# Reshaping a minibinder against ribosomal protein L25p

Our target is L25p, a protein of the large ribosomal subunit, from a hydrothermal vent metagenome. The site centres on its strand from Gly47 to Ile51, flanked by Leu43, Lys46 and the stretch from Gln52 to Arg55, with Ile107 to Lys110 alongside.

The target sequence, possibly a single domain: MIQEYQLHPVHGDVIHVDLRVAVPGQVTNYLVPVKTTGTPKGLKNKGVLMIQKKRVKVRGAIEDIPTNFTLNVTDLDRDDSILVRDMEVPANCRLMDRADVAVVGVIKAK

Our starting binder, 69 residues long: GIRLELIDREGNHFTFRIRYGDYSFRVDVEYIEDDAPIITNDPDDDEANKILKEIVDEIIEKVKRLLNQ

Computed backbone of the complex, before any changes:
């Protein structure tokens, strides 16, 4: 993943004099997709998984950013959710979304 | 009230548009035979989440009817 500014360095004039290319390993925000794995026990045929955030905003250097977050939903019961604060992230990254926002939840249908 | 319109289908993957007054958003439904269906709304804001929770039963019922055709 590359910042828009980094993707188009200034080429009109003496580029190195203008604004110089961004430093490799520059920390910025990335949108990282969320995936789920497993099946909620006890609600297999009666529950519905709601993916309430398809992507989460992660701040870090591009080499530290995961390709995706995979959330195991096996232990979720009816009306349980995985919040942003419940997610595990590499130590060199930070989640920038609000901590109390639900990422995935289970609700009962019918 | 709330209007639900099927706008795309690919096998067991359904895309609906949900309209409520001037507000609209998309919902993707993945129906899984032996597993809980997965529903995702876009955008992921609080208003879409509230509306979706109110009509999830209608969405799933419509998906099941389409699968029986």
């Amino acid at each position: 993943m590359i910042q828009e500014y980094q993707l188009h360095p200034v080429h009109g004039d003496v580029i190195h004099v203008d604004l110089r290319v961004a430093v490799p390993g520059q920390v910025t925000n990335y949108l990282v997709p969320v995936k789920t794995t497993g099946t909620p026990k006890g609600l297999k045929n009666k529950g519905v998984l709601m993916i309430q955030k398809k992507r989460v905003k992660v701040r870090g250097a591009i080499e530290d950013i995961p390709t995706n977050f995979t959330l195991n939903v096996t232990d979720l019961d009816r009306d349980d959710s995985i919040l942003v604060r419940d997610m595990e992230v590499p130590a060199n990254c930070r989640l920038m979304d609000r901590a109390d926002v639900a990422v995935v939840g289970v609700i009962k249908a019918k | 009230g709330i209007r639900l319109e099927l706008i795309d289908r690919e096998g067991n993957h359904f895309t609906f548009r949900i309209r409520y007054g001037d507000y609209s958003f998309r919902v993707d439904v993945e129906y899984i035979e032996d597993d809980a269906p997965i529903i995702t709304n876009d955008p992921d804001d609080d208003e879409a989440n509230k509306i979706l929770k109110e009509i999830v039963d209608e969405i799933i019922e419509k998906v099941k009817r389409l699968l029986n055709q």

The binder lays its fourth strand against the target's strand and rests its helix next to them. Every structure and binding effect we discuss comes from computation alone. A script chooses the changes, always in the binder, and each mutant is built on the working design, the best so far.

## Asp35 to Ser, Lys53 to Asp, Asp57 to Ser

This mutant is predicted to perform worse than the working design. Originally, loop residue Asp35 hydrogen-bonds to target Thr39, while on the helix Lys53 meets target Met50 and Asp57 bonds to the backbone of target Lys110. Shorter side chains may miss these partners, but the mutant has no reliable pose to check.

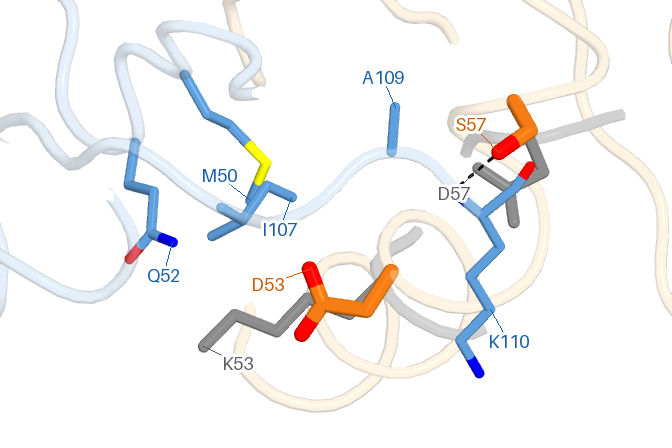
Asp57 to Ser and Lys53 to Asp near target Met50 and Lys110, with old side chains gray, new ones orange and target residues blue. These views use one predicted model apiece and draw its polar contacts as dashes; a bond that most other predictions lack is treated as absent in the text.

## Ile38 to Met, Asp44 to Ser

These changes are expected to lower affinity. Strand residue Ile38 lies against target Leu49 and Ile51, and loop residue Asp44 forms a salt bridge with target Lys53. Methionine is more flexible and serine is uncharged, but the pose is too uncertain to say which matters.

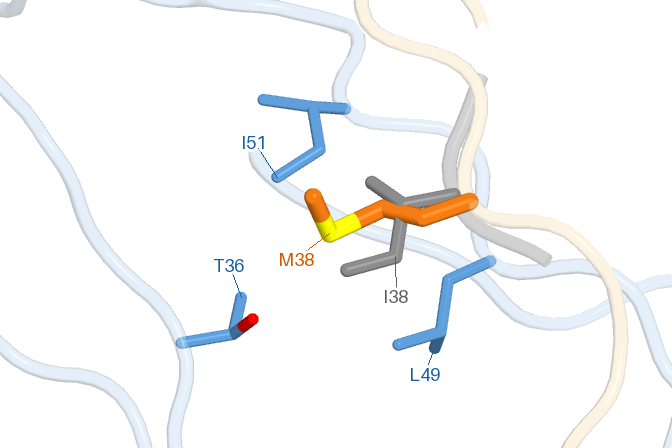
Ile38 to Met, overlaid on the earlier pose, near target Leu49 and Ile51.

## Asp34 to Gly, Ala36 to Ser, Asp57 to Asn

After these changes, the binder is predicted to bind more loosely, and again we cannot place it with confidence. Asp34 has no steady partner and Ala36 only grazes the target. Asparagine removes the charge of Asp57 beside target Lys110, one possible cost.

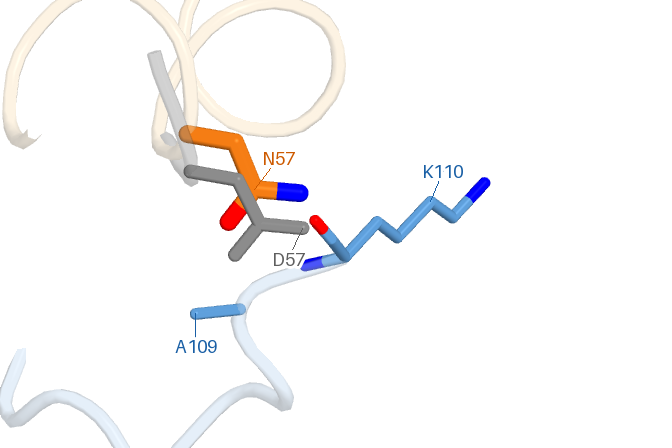
Asp57 to Asn near target Ala109 and Lys110.

## Asp34 to Asn, Ala36 to Leu

The target is predicted to associate with this mutant about as readily as with the working design. Asn34 brushes target Lys44, and Leu36, at the start of the strand, reaches target Pro40, Leu43 and Val106. The added hydrophobic contact brings no evident gain, so we keep the starting design.

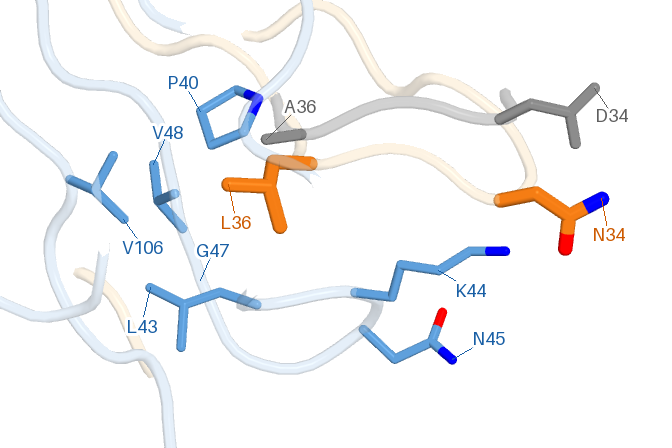
Ala36 to Leu and Asp34 to Asn near target Pro40, Leu43, Lys44 and Val106.

## Gly1 to His, Ala36 to Ser, Pro37 to Ala

The predicted effect on affinity is strongly beneficial. Position 1 stays off the interface. Where Ala36 hardly touched, Ser36 hydrogen-bonds to the backbone of target Leu43, Lys46 and Gly47. Ala37 gives up proline's contact with target Val48 but adds a backbone bond to Gly47, alongside the one to Leu49.

Proline lacks an amide hydrogen, so replacing it plausibly extends the strand pairing. Ser36 also appeared in a losing mutant, so context seems to matter. All three changes enter the working design.

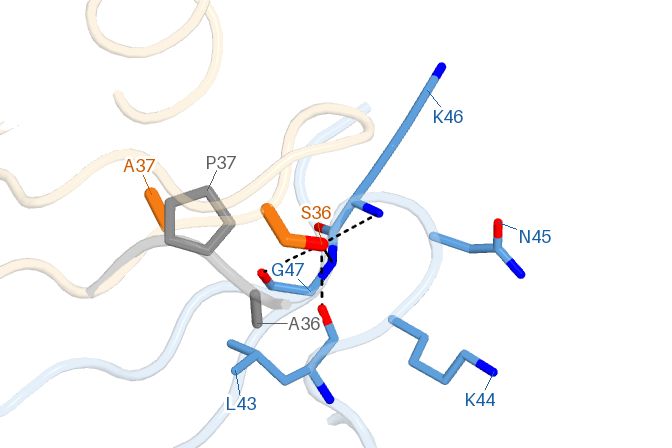
Ala36 to Ser and Pro37 to Ala, with the old binder overlaid on the new pose, near target Leu43, Lys46 and Gly47.

## Asp44 to Glu, Asp57 to Gly

This mutant is predicted to perform far worse than the working design. Glu44 keeps the salt bridge to target Lys53 and adds contacts, but Gly57 loses the hold on target Lys110, and Ser36 loses some hydrogen bonds. Glycine also tends to destabilize helices, making position 57 the likelier culprit.

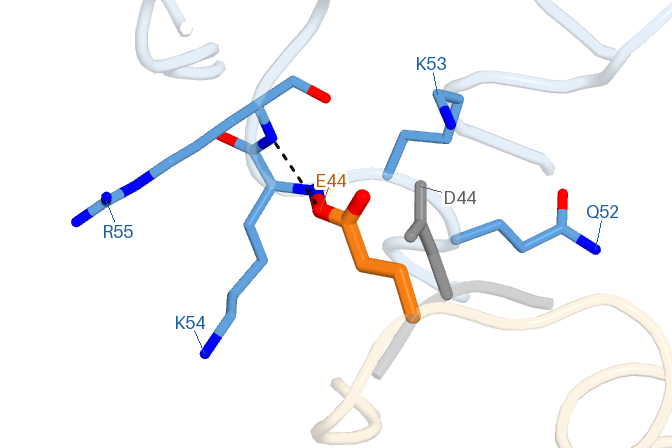
Asp44 to Glu near target Gln52, Lys53 and Lys54.

## Val27 to Ile, Asp44 to Glu, Asn49 to Ser

These changes are expected to leave affinity about intact, and we do not keep them. Position 27 is off the interface. On the helix, Ser49 hydrogen-bonds to target Gln52, which Asn49 leaned against. Glu44 loses its target contact this time, suggesting that its salt bridge is dispensable or compensated for.

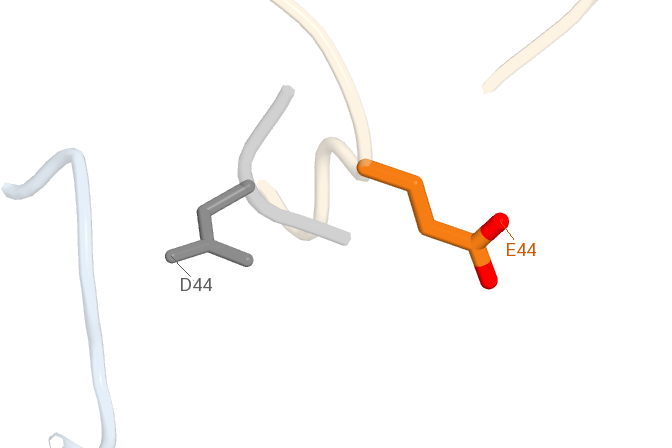
Asp44 to Glu, with the old binder overlaid on the new pose and no target residue close enough to draw.

## His13 to Asn, Asn41 to Ile, Asn49 to Pro

After these changes, the binder is predicted to bind tighter. Position 13 touches no target residue. Ile41 preserves the strand's backbone bond to target Ile51 and adds packing against target Gln52, which Pro49 also contacts. The binder's Lys53 now lies against target Met50 and Ile107.

Isoleucine suits strands, and proline can suit the start of a helix, so both may steady the binding surface. We carry all three changes forward.

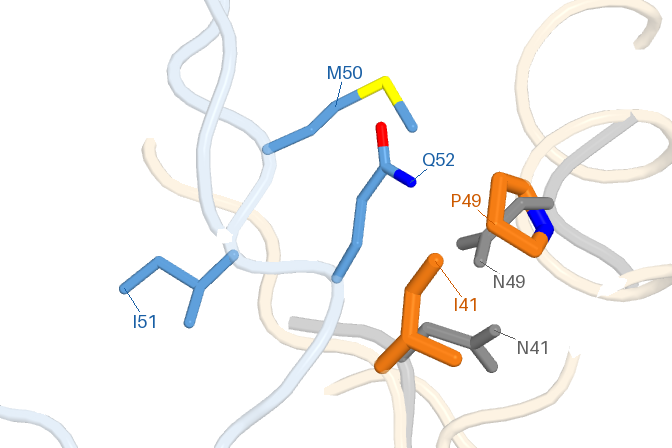
Asn41 to Ile and Asn49 to Pro near target Met50, Ile51 and Gln52.

## Ser36 to Trp, Asp44 to Tyr

The target is predicted to associate far less readily with this mutant. Trp36 covers target Thr39, Pro40 and Leu43 but forfeits serine's hydrogen bonds. Tyr44 still touches target Lys53, without a salt bridge. Aromatic bulk seems a poor trade for these polar interactions.

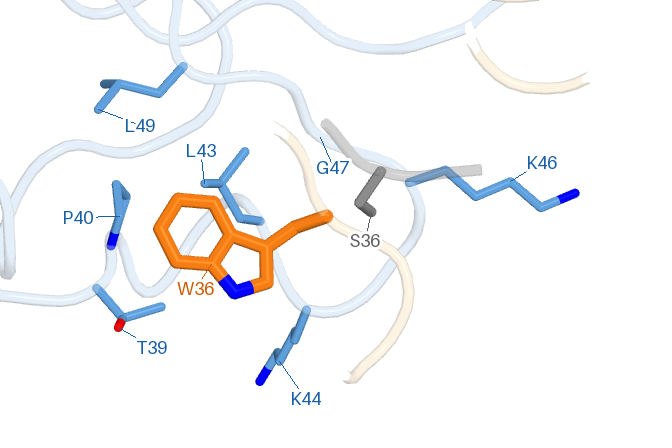
Ser36 to Trp near target Thr39, Pro40 and Leu43.

## Ile32 to Ala, Ile39 to Val

The predicted effect on affinity is detrimental. Ala32 loses a faint contact with target Leu43. In the pairing strand, Val39 keeps isoleucine's contacts with target Val48, Leu49 and Ile51, while Ser36 loses its bond to Leu43. The smaller side chains may support the strand less well, though the contacts leave the cause unclear.

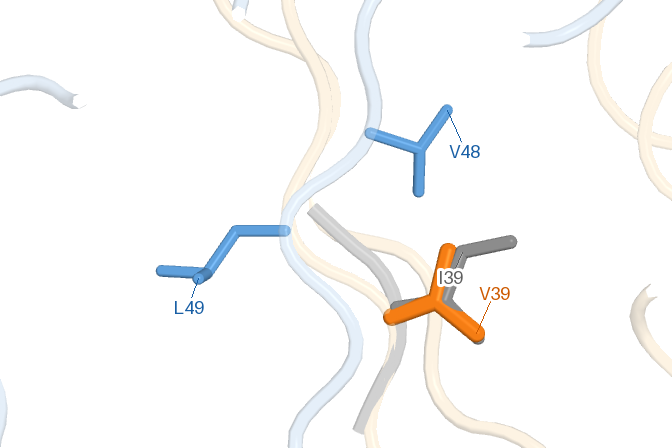
Ile39 to Val near target Val48 and Leu49.

## Asp35 to Tyr, Ile38 to Phe, Asp42 to Glu

This mutant is predicted to perform far worse, and it has no dependable pose. In the working design, Asp35 rests on target Lys46, Ile38 on target Leu49 and Ile51, and Asp42 pairs with target Lys54. Glutamate keeps the charge, so crowding by the rings is a reasonable guess.

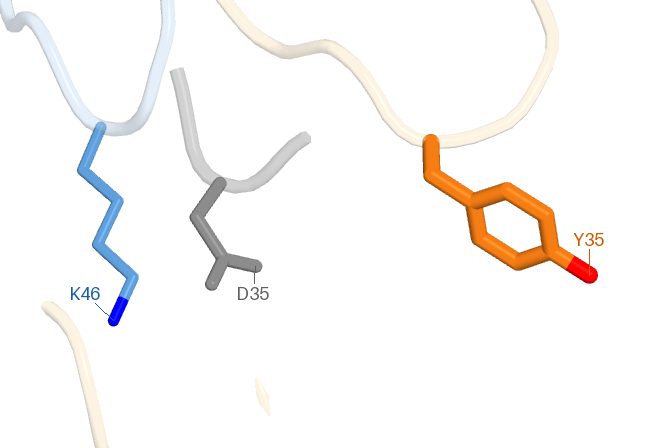
Asp35 to Tyr, overlaid on the earlier pose, near target Lys46.

## Asp35 to Phe, Ala37 to Trp, Asp57 to Tyr

These changes are expected to lower affinity sharply. Phe35 leaves target Lys46. Trp37 gains packing on target Val48 but loses the backbone bond to Gly47, and Tyr57 only skims target Ala109 and Lys110. The rings appear to disturb both strand and helix contacts, while removing negative charge near lysines.

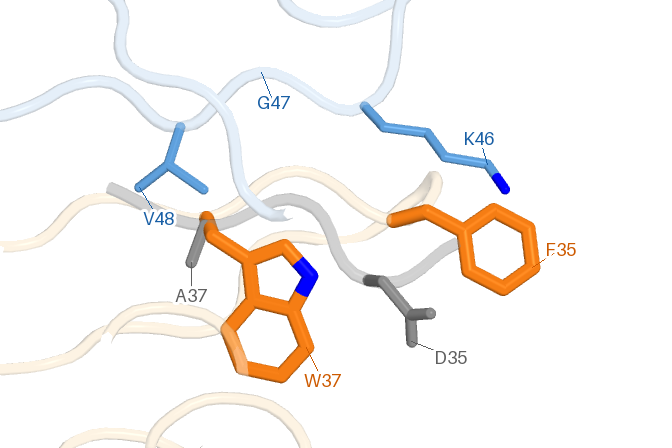
Ala37 to Trp and Asp35 to Phe near target Lys46, Gly47 and Val48.

## Ser36 to Gly, Ile38 to His, Val56 to Ile

After these changes, the binder is expected to bind much more loosely. Gly36 has no hydroxyl to offer the target backbone. The more polar His38 keeps target Leu49 but loses Ile51, and on the helix Ile56 keeps target Val48 and Ile107 but loses Ala109. Each loss could contribute.

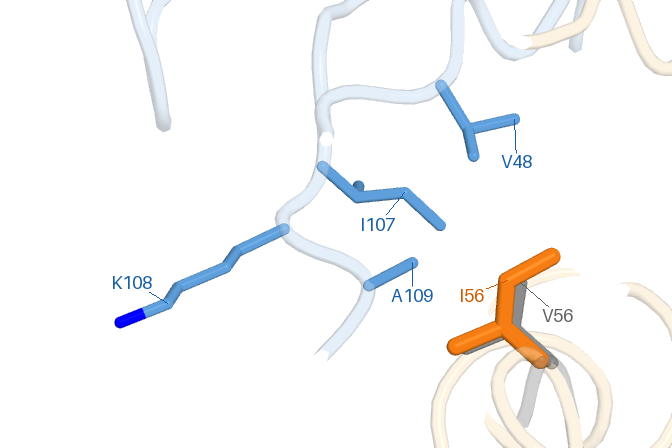
Val56 to Ile near target Val48, Ile107 and Ala109.

## Ile32 to Glu, Ser36 to Ala

The target is predicted to associate less readily with this mutant. Glu32 drops the light contact with target Leu43. Ala36 still packs there, but serine's hydrogen bonds are gone. That fits a useful role for the hydroxyl, although the other mutant lacking Ile32 also fares worse.

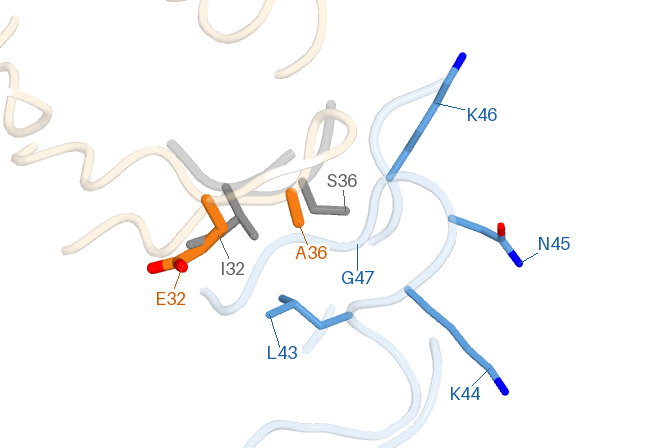
Ser36 to Ala and Ile32 to Glu near target Leu43, Lys46 and Gly47.

## Asp46 to Ser, Glu61 to Asp

The predicted effect on affinity is beneficial. Loop residue 46 gives up its salt bridge with target Arg98, and helix residue 61 makes no steady contact either way. Meanwhile, the binder's Asp42 gains a salt bridge with target Arg55. The loop may settle differently, but that explanation is tentative. Both changes join the working design.

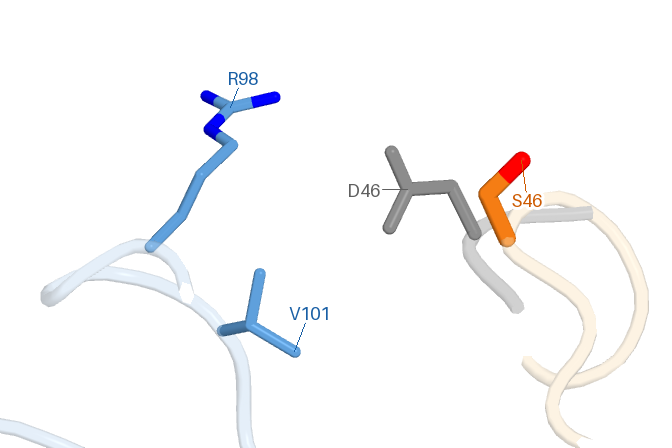
Asp46 to Ser near target Arg98 and Val101.

## Asp44 to Glu, Pro49 to Trp

This mutant is predicted to perform far worse than the working design. Glu44 retains the bridge to target Lys53. Trp49 spreads beyond target Gln52 to Met50, Ala102, Val104 and Gly105, while Asp42 loses target Arg55. Since Glu44 was tolerated once, we suspect the tryptophan, which may wedge the partners out of position.

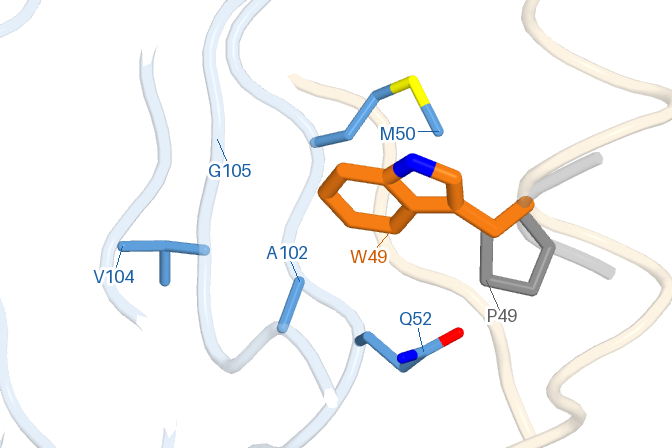
Pro49 to Trp near target Met50, Gln52 and Val104.

## Ala37 to Thr, Ile39 to Lys

These changes are expected to lower affinity greatly. The pose shifts, and Thr37 loses the backbone bond to target Leu49. Lys39 leaves target Val48 and Ile51 and reaches toward target Gly38, Thr39 and Pro40. Putting a charge on this hydrophobic surface may push the strand out of register.

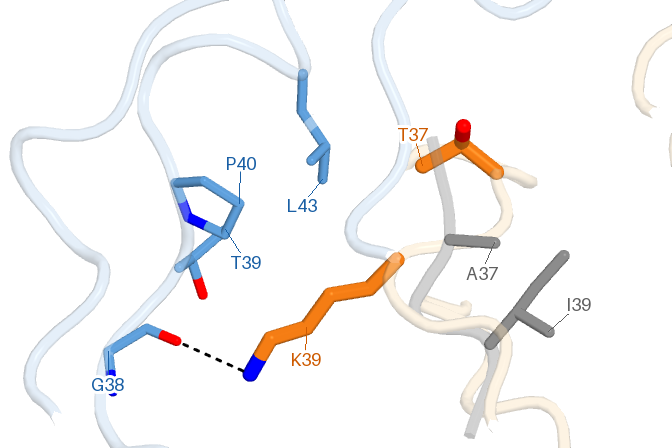
Ile39 to Lys and Ala37 to Thr, with the old binder overlaid on the new pose, near target Gly38, Thr39 and Pro40.

## Val27 to Ile, Ser46 to Glu

After these changes, the binder is predicted to bind about as before. Neither position has a steady target contact, and glutamate does not restore the bridge to target Arg98. The working design stands.

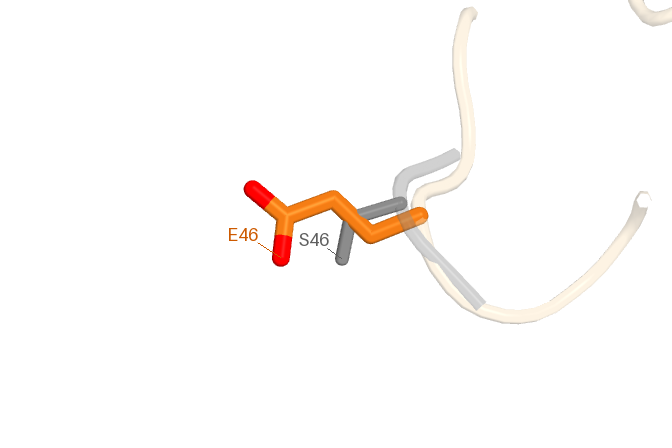
Ser46 to Glu, with no target residue close enough to draw.

## The resulting design

Our best design is the one completed by Asp46 to Ser and Glu61 to Asp. It also carries His1, Asn13, Ser36, Ala37, Ile41 and Pro49. It is predicted to bind far better than the start, with a confidently modelled interface.

Its sequence: HIRLELIDREGNNFTFRIRYGDYSFRVDVEYIEDDSAIITIDPDDSEAPKILKEIVDEIIDKVKRLLNQ

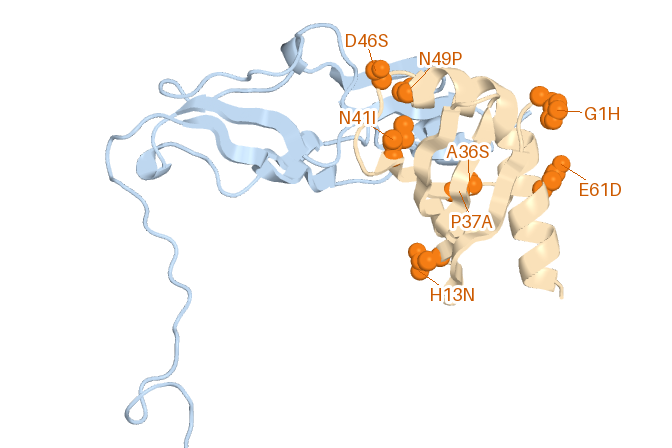
The final complex, with the target pale blue, the binder pale orange and side chains that differ from the start as orange spheres.

## What this target wants

Every mutant combines changes, so our lessons about individual positions are inferences. The predictions favor a binder strand that pairs with the backbone of target Leu49 and Ile51. It begins with small residues: Ser36, whose hydroxyl bonds to the backbone of target Leu43, and Ala37. It continues with isoleucines at 38, 39 and 41, against target Ile51, Val48 and Gln52 respectively, with Thr40 also on Ile51.

Beyond that, they favor short acidic side chains facing the target's basic residues: Asp42 at Lys54 and Arg55, Asp57 at Lys110 and, less certainly, Asp44 at Lys53. The binder's helix supplies a compact Pro49 beside target Gln52, while the hydrocarbon of its Leu52, Lys53 and Val56 covers target Met50, Val48 and Ile107.

They argue against aromatic bulk at binder positions 35 to 38 and 49, a charge at 39, and replacing Ile32, Ile38 or Asp57. Larger side chains often touch more of this target without improving predicted binding, so the safer choice is one that leaves the strand pairing undisturbed.